# Reading a nanobody interface, mutation by mutation

The target is an ATPase from Bacteroidota, or possibly one domain of it: MIRSTPLALYNFLTTATGLSQWFAEDVDNEENTFYFTWGKQTDIAEMISTEDDDFIRYRWDYQDEDEYFEFRIEKGDITDDTVLFITDIVDEGDVESQKQLWDAQIKSLSKRIGAA

The starting binder is a nanobody (VHH): QVQLVESGGGSVQAGGSLRLSCAASGSVSGITWMGWYRQAPGKQRELVAAIFSDGSTKYADFVKGRFTISRDNAKNTVYLQMNSLKPEDTAVYYCKARLLLVGEVIFLVAYWGQGTQVTVSS

A model of the two together, with the target as the first chain:
Amino acid sequence: MIRSTPLALYNFLTTATGLSQWFAEDVDNEENTFYFTWGKQTDIAEMISTEDDDFIRYRWDYQDEDEYFEFRIEKGDITDDTVLFITDIVDEGDVESQKQLWDAQIKSLSKRIGAA
Amino acid sequence: QVQLVESGGGSVQAGGSLRLSCAASGSVSGITWMGWYRQAPGKQRELVAAIFSDGSTKYADFVKGRFTISRDNAKNTVYLQMNSLKPEDTAVYYCKARLLLVGEVIFLVAYWGQGTQVTVSS
Repeated sequence: MIRSTPLALYNFLTTATGLSQWFAEDVDNEENTFYFTWGKQTDIAEMISTEDDDFIRYRWDYQDEDEYFEFRIEKGDITDDTVLFITDIVDEGDVESQKQLWDAQIKSLSKRIGAA
Repeated sequence: QVQLVESGGGSVQAGGSLRLSCAASGSVSGITWMGWYRQAPGKQRELVAAIFSDGSTKYADFVKGRFTISRDNAKNTVYLQMNSLKPEDTAVYYCKARLLLVGEVIFLVAYWGQGTQVTVSS
């Protein structure tokens, strides 16, 4: 659960500047094509779905046409807090490694947002 | 754990029909999506058709109404009826299933079958 406004969170999920604060060490984009860099490795993803303040999908260039990872933003029922849901499509052998990576990235995102 | 077993592949002349089957076993209650992919020699693997748990379906543009995906929930089996087959349909066809795993991150875990060869001769 992330404590932030939907718009602030949306910017962290959809802009090169925002994503570079938590998701990757460096991020650039050309329209919907995003370049994510860790160390010397750069991975390319396409932003394939977006709704303002709702959900955003990305697909790595090596993924099949119906694969993606997704961020969905919702408001909490009682507190009006912003809630981030993450959905990821992974092969069975990669589940634990992807879980550990997301845990680290989510922790980083919370740190960038969560004091405010 | 989910195991997927394909059957129904083979050789057929152009204009013919084949029906592929994919039987799922194991922890099948969490399956939210099943589909068929194909891969021809030297080409990337591509989605052919998919069926969601709510019964809705999606087809690749190249299908053009020739193929139909369906599901028998009692048998945990998905079918691909392929009609009006063309030589361009020659490929290995793979069954894929997505299992929902709920946690702090929602994972859709992909399981693949071994593939079945479809050969369409002119």

Residues are numbered sequentially along each chain, not by an antibody scheme. The target site comprises an acidic loop (D64 to Y68), a strand (I86 to V90), the loop residue D91, and helical residues from E92 to I106. The binder's CDR3 pairs backbone to backbone with the strand, while its framework residues Y37, R45 and L47 meet the acidic loop.

All structures and outcomes here are computed, not measured. Each trial mutates the best design so far and is compared with it.

## Trial 1: V105Q and L108Y

Problem: What happens when the starting design takes V105Q and L108Y in CDR3?

Solution: Predicted binding is reduced. Originally, V105 rests against target I86 and W102, and L108 against target T87 and I89. The variant has no reliable pose. Added polarity or bulk could be responsible, but the two mutations cannot be separated here.

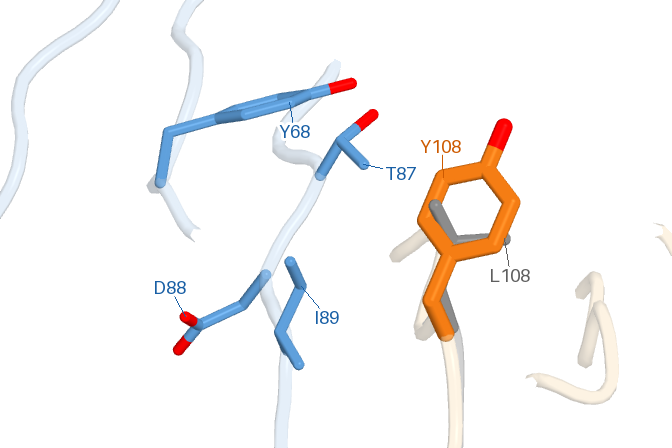
L108Y near target T87 and I89, with the old side chain gray, the new one orange and target residues blue. The close-ups each come from a single predicted structure, whose polar contacts are dashed; the text counts only contacts that most of the models share.

## Trial 2: V105N

Problem: How does V105N fare alone?

Solution: It reduces predicted binding, and the binder cannot be placed with confidence. Asparagine is close to valine in size but polar, so it probably suits the hydrophobic surface of target I86 and W102 less well.

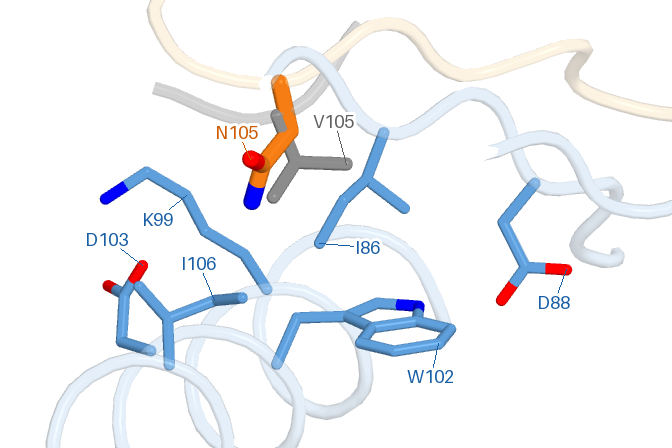
V105N beside target I86 and W102.

## Trial 3: V105I and L108G

Problem: What follows from pairing V105I with L108G?

Solution: Again predicted binding is reduced, with no dependable pose. Isoleucine keeps position 105 hydrophobic, while glycine removes the side chain lying on target T87 and I89 and loosens the backbone that bonds to target D88 and V90. Glycine is a plausible cause, though neither mutation is isolated.

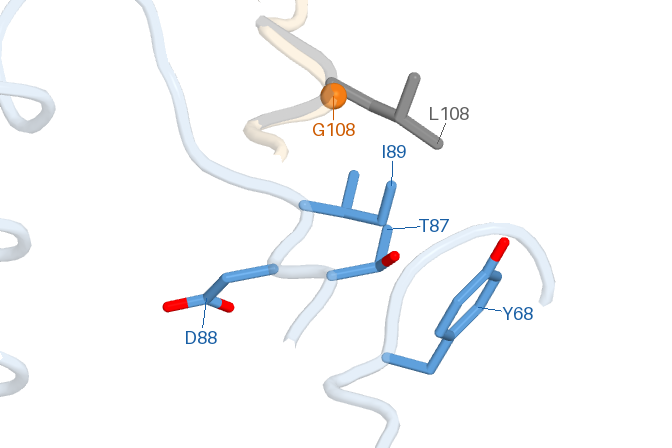
L108G beside target T87, D88 and I89.

## Trial 4: L108Y and Y111T

Problem: What if L108Y is combined with Y111T, further along CDR3?

Solution: The pair reduces predicted binding. A larger side chain replaces the leucine on target T87 and I89, and a smaller one replaces the tyrosine against target E92. The pose is uncertain, and either could be responsible. The starting design remains the best so far.

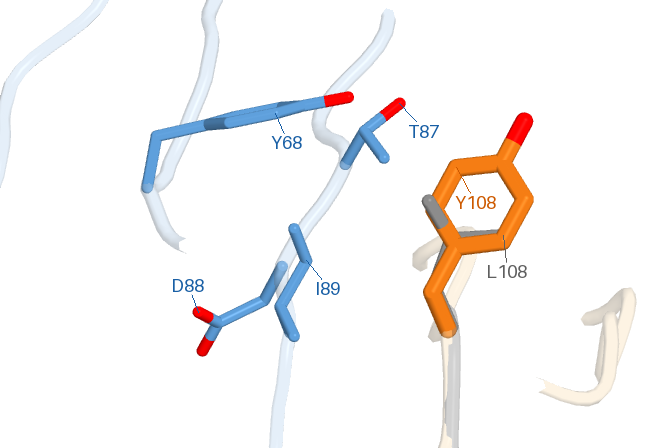
L108Y with target Y68, T87 and I89.

## Trial 5: R98F and V109I

Problem: What do the CDR3 mutations R98F and V109I do together?

Solution: Predicted binding is improved, and both are carried forward. R98 makes a salt bridge and a backbone hydrogen bond to target D66; F98 instead lies against D66 and reaches target I89. I109 keeps valine's contacts with target E92 and V95. Elsewhere, binder K96 gains a salt bridge to target D64, and binder A110 loses its backbone bond to target E92. Extra hydrophobic packing may outweigh the lost bonds, but neither mutation can take sole credit.

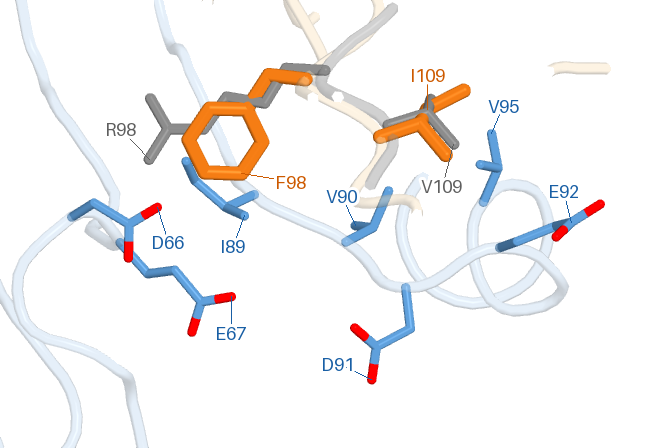
R98F and V109I among target D66, I89, E92 and V95.

## Trial 6: F107L and A110G

Problem: How does the design respond to F107L and A110G, two smaller CDR3 residues?

Solution: Its predicted binding is reduced. F107 spans target D88, V90, Q98, K99 and W102, whereas leucine no longer reaches Q98 or W102. G110 retains the backbone bond to target V90. The lost ring is a likely cause, though glycine's flexibility may contribute.

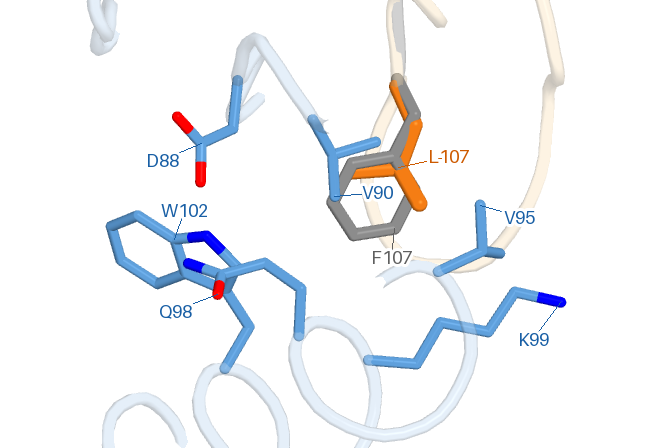
F107L facing target V90, Q98, K99 and W102.

## Trial 7: L101H

Problem: What is the effect of L101H in CDR3?

Solution: Predicted binding is essentially unchanged, and the mutation is not kept. L101 only grazes target V95 and K99, and histidine makes no lasting contact, so there seems to be little to lose.

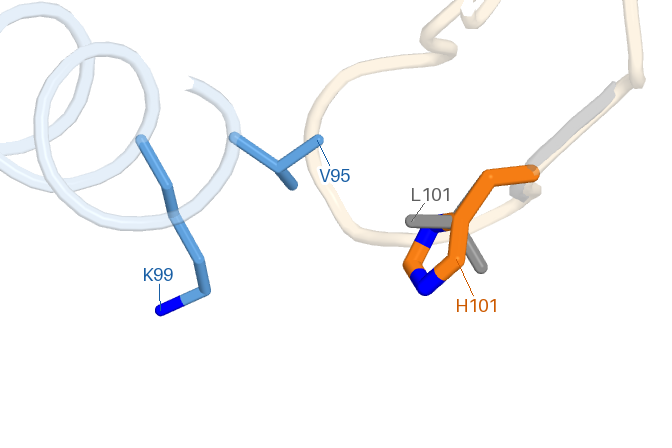
L101H near target V95 and K99.

## Trial 8: F107Y

Problem: What comes of adding a hydroxyl with F107Y?

Solution: Predicted binding stays about level. Tyrosine keeps the contacts with target D88, V90, K99 and W102 but not Q98, and binder K58 in CDR2 gains a salt bridge to target E65. Either aromatic ring appears to serve. The design keeps F107.

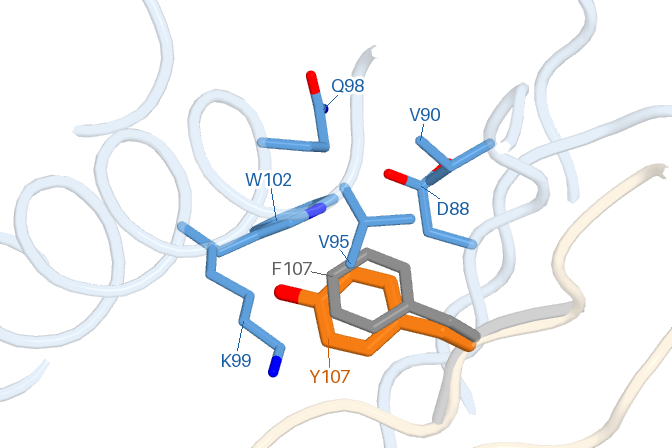
F107Y against target D88, V90, K99 and W102.

## Trial 9: T32V and F98L

Problem: What happens with T32V in CDR1 and F98L in CDR3?

Solution: These mutations reduce predicted binding. Neither residue at position 32 has a stable target contact. L98 loses phenylalanine's contact with target D66 and only brushes target I89. Binder Y37 also lets go of D66, and binder K96 of target D64, although binder K58 gains a salt bridge to D66. This points toward position 98, without excluding an indirect effect of T32V.

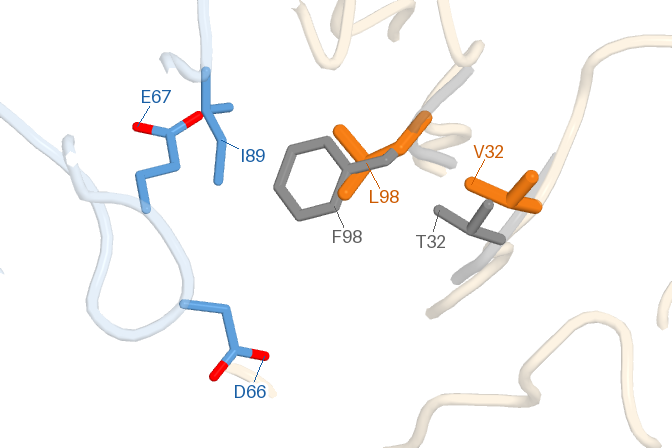
F98L and T32V, with target D66, E67 and I89.

## Trial 10: K96N

Problem: How does K96N, at the start of CDR3, affect the design?

Solution: Predicted binding is greatly reduced. K96 forms salt bridges with target D64, D66 and E67, and the asparagine variant has no trustworthy pose. A short, neutral side chain presumably cannot balance this cluster of negative charge.

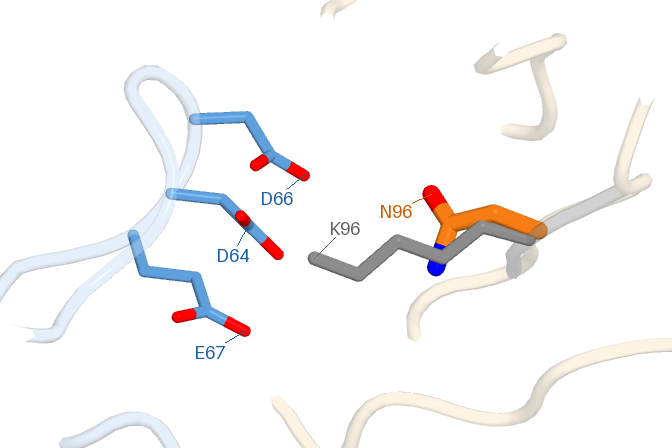
K96N laid onto the earlier design's pose, near target D64, D66 and E67.

## Trial 11: L101A

Problem: What does trimming a side chain with L101A do?

Solution: It leaves predicted binding about the same and is not adopted. Leucine's glancing contact with target V95 and K99 disappears. As with histidine, this suggests that position 101 contributes little.

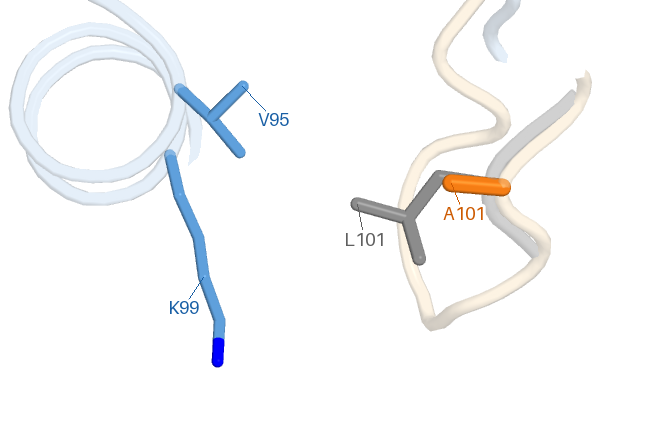
L101A near target V95 and K99.

## Trial 12: K96Y and Y111L

Problem: How do K96Y and Y111L fare together?

Solution: Predicted binding is sharply reduced, and no clear pose emerges. Tyrosine cannot form lysine's salt bridges with the target's acidic loop, and leucine replaces the ring against target E92. Given trial 10, the lost charge may be enough, so little can be concluded about Y111L.

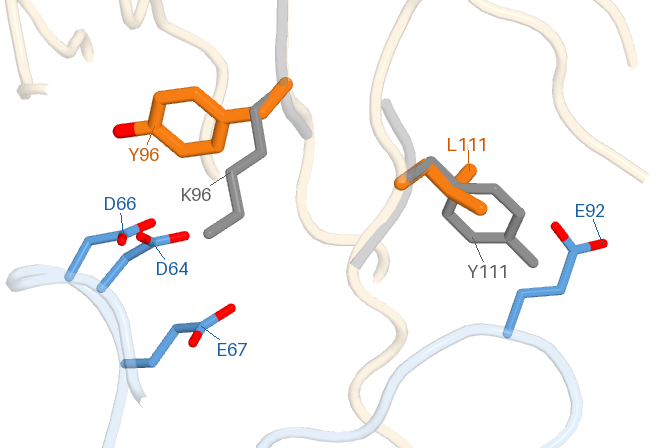
K96Y and Y111L laid onto the earlier design's pose, with target D64, D66, E67 and E92.

## Trial 13: I106N

Problem: What happens when I106N makes a CDR3 residue polar?

Solution: Predicted binding is improved, and this becomes the best design so far. Like isoleucine, N106 touches target T87 and forms backbone hydrogen bonds with target I86 and D88. Binder K58 gains a salt bridge to target E65, but that also appears in trial 8 without a net benefit. The contacts do not clearly explain the gain.

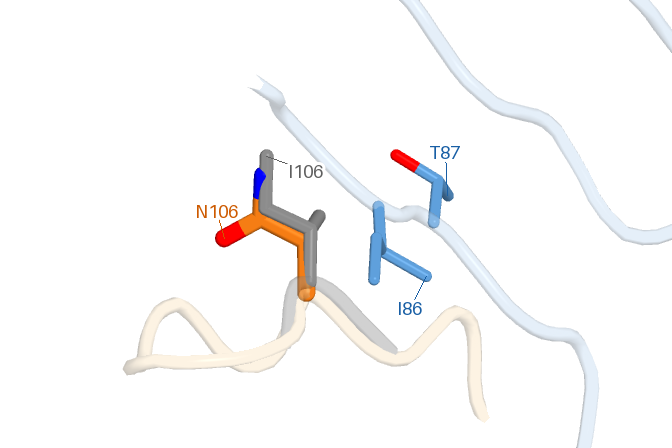
I106N beside target I86 and T87.

## Trial 14: K96I and V105G

Problem: What is the result of K96I with V105G?

Solution: A large reduction in predicted binding follows, and the pose is unreliable. The variant removes both the charge facing the target's acidic loop and the side chain on target I86 and W102. This fits the earlier results at both positions, though their shares are unknown.

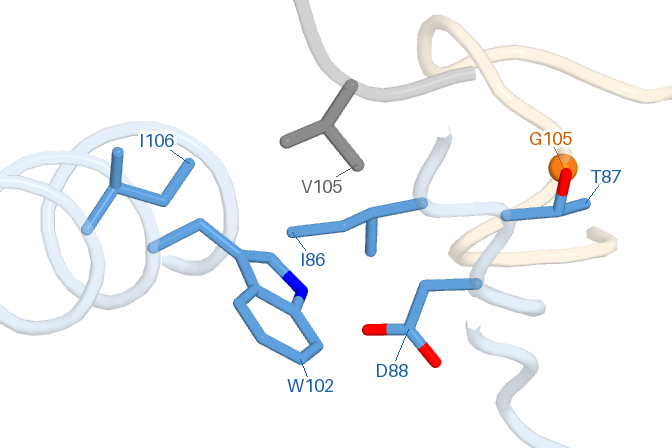
V105G laid onto the earlier design's pose, near target I86 and W102.

## Trial 15: L108F

Problem: How does phenylalanine compare with leucine in L108F?

Solution: Predicted binding is reduced. F108 still lies on target T87 and I89 and keeps the backbone bonds to target D88 and V90, so the contacts alone offer no explanation. Leucine's size and shape may simply fit better, consistent with the variants carrying tyrosine or glycine.

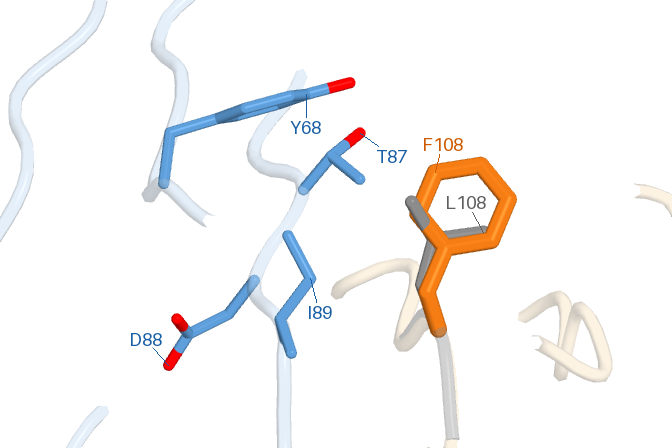
L108F with target Y68, T87 and I89.

## Trial 16: I109K

Problem: What does a positive charge do in I109K?

Solution: It greatly reduces predicted binding. I109 sits against target E92 and V95, while the lysine variant cannot be placed reliably. Despite the nearby glutamate, this spot seems to favor hydrophobic packing over an opposite charge.

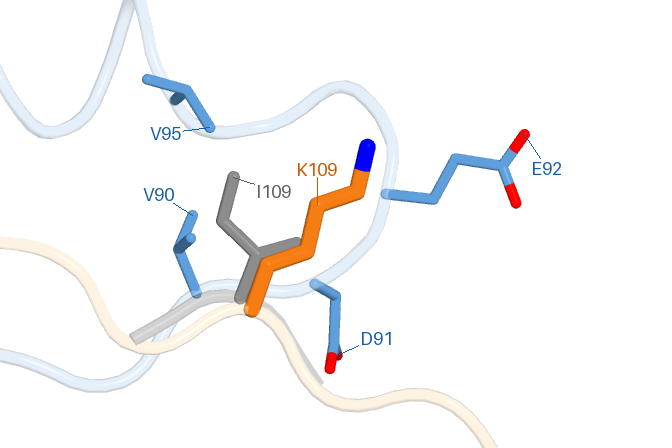
I109K near target E92 and V95.

## Trial 17: A110I

Problem: What follows from enlarging a CDR3 side chain with A110I?

Solution: Predicted binding is greatly improved, and the mutation is kept. Alanine offers only a backbone bond to target V90. Isoleucine preserves it and adds packing against target E67, I89 and V90, probably filling space that alanine leaves empty. Binder Q1 also gains a hydrogen bond to target E92.

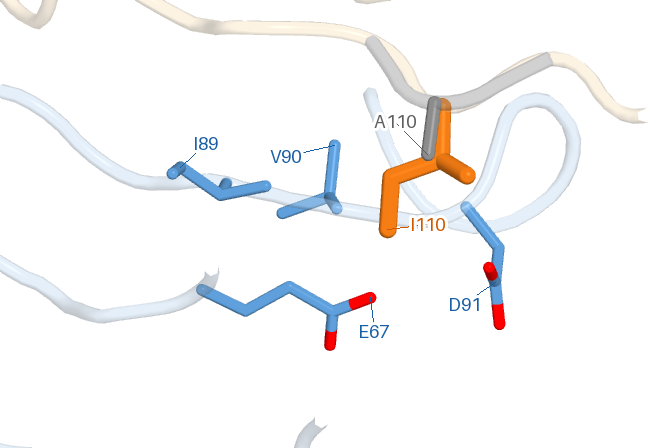
A110I among target E67, I89 and V90.

## Trial 18: I110T

Problem: How does threonine, also β-branched, perform in I110T?

Solution: Predicted binding is reduced, so I110 stays. The backbone bond to target V90 survives, but the packing against target E67, I89 and V90 is lost. Branching alone seems insufficient without isoleucine's longer, nonpolar side chain.

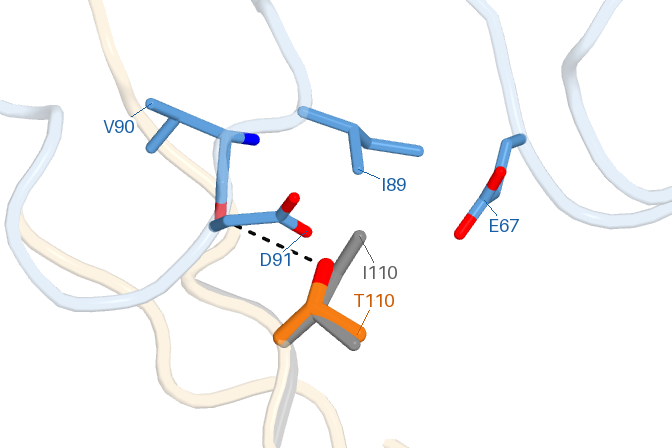
I110T beside target E67, I89 and V90.

## Trial 19: Y111P

Problem: What is the effect of Y111P?

Solution: Predicted binding is strongly reduced, with no confident placement of the binder. Proline removes the aromatic ring that rests on target E92 and constrains the backbone next to the paired strand. Either effect could matter.

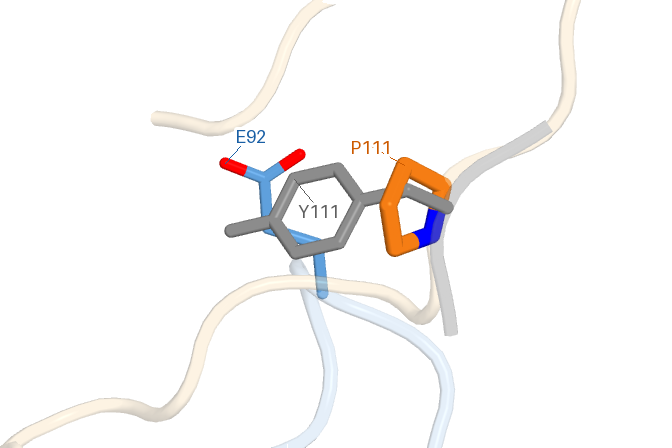
Y111P laid onto the earlier design's pose, near target E92.

## The final design

The best design overall comes from trial 17 and carries R98F, I106N, V109I and A110I. Its modelled interface is confident, and its predicted binding is greatly improved over the start.

Its sequence is: QVQLVESGGGSVQAGGSLRLSCAASGSVSGITWMGWYRQAPGKQRELVAAIFSDGSTKYADFVKGRFTISRDNAKNTVYLQMNSLKPEDTAVYYCKAFLLLVGEVNFLIIYWGQGTQVTVSS

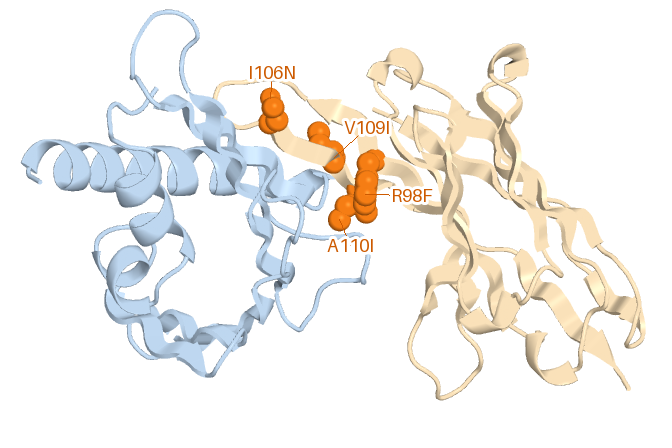
The final complex, with the target pale blue, the binder pale orange and side chains that differ from the start as orange spheres.

## What this target wants

The predictions favor a CDR3 that pairs its backbone with target I86, D88 and V90 and surrounds that pairing with well-fitted side chains. On the binder, these are valine at 105, an aromatic ring at 107, leucine at 108 and isoleucine at 110. F98 and I109 are favored as a pair, and no variant lacking Y111 does as well. Asparagine is preferred to isoleucine at 106 for unclear reasons, while 101 tolerates both replacements tried.

At the target's acidic loop, the predictions favor positive charge from binder K96, accompanied by R45 and K58. They argue against neutralizing position 96, placing asparagine at 105, an aromatic ring at 108, lysine at 109 or proline at 111, and shrinking the side chain at 110.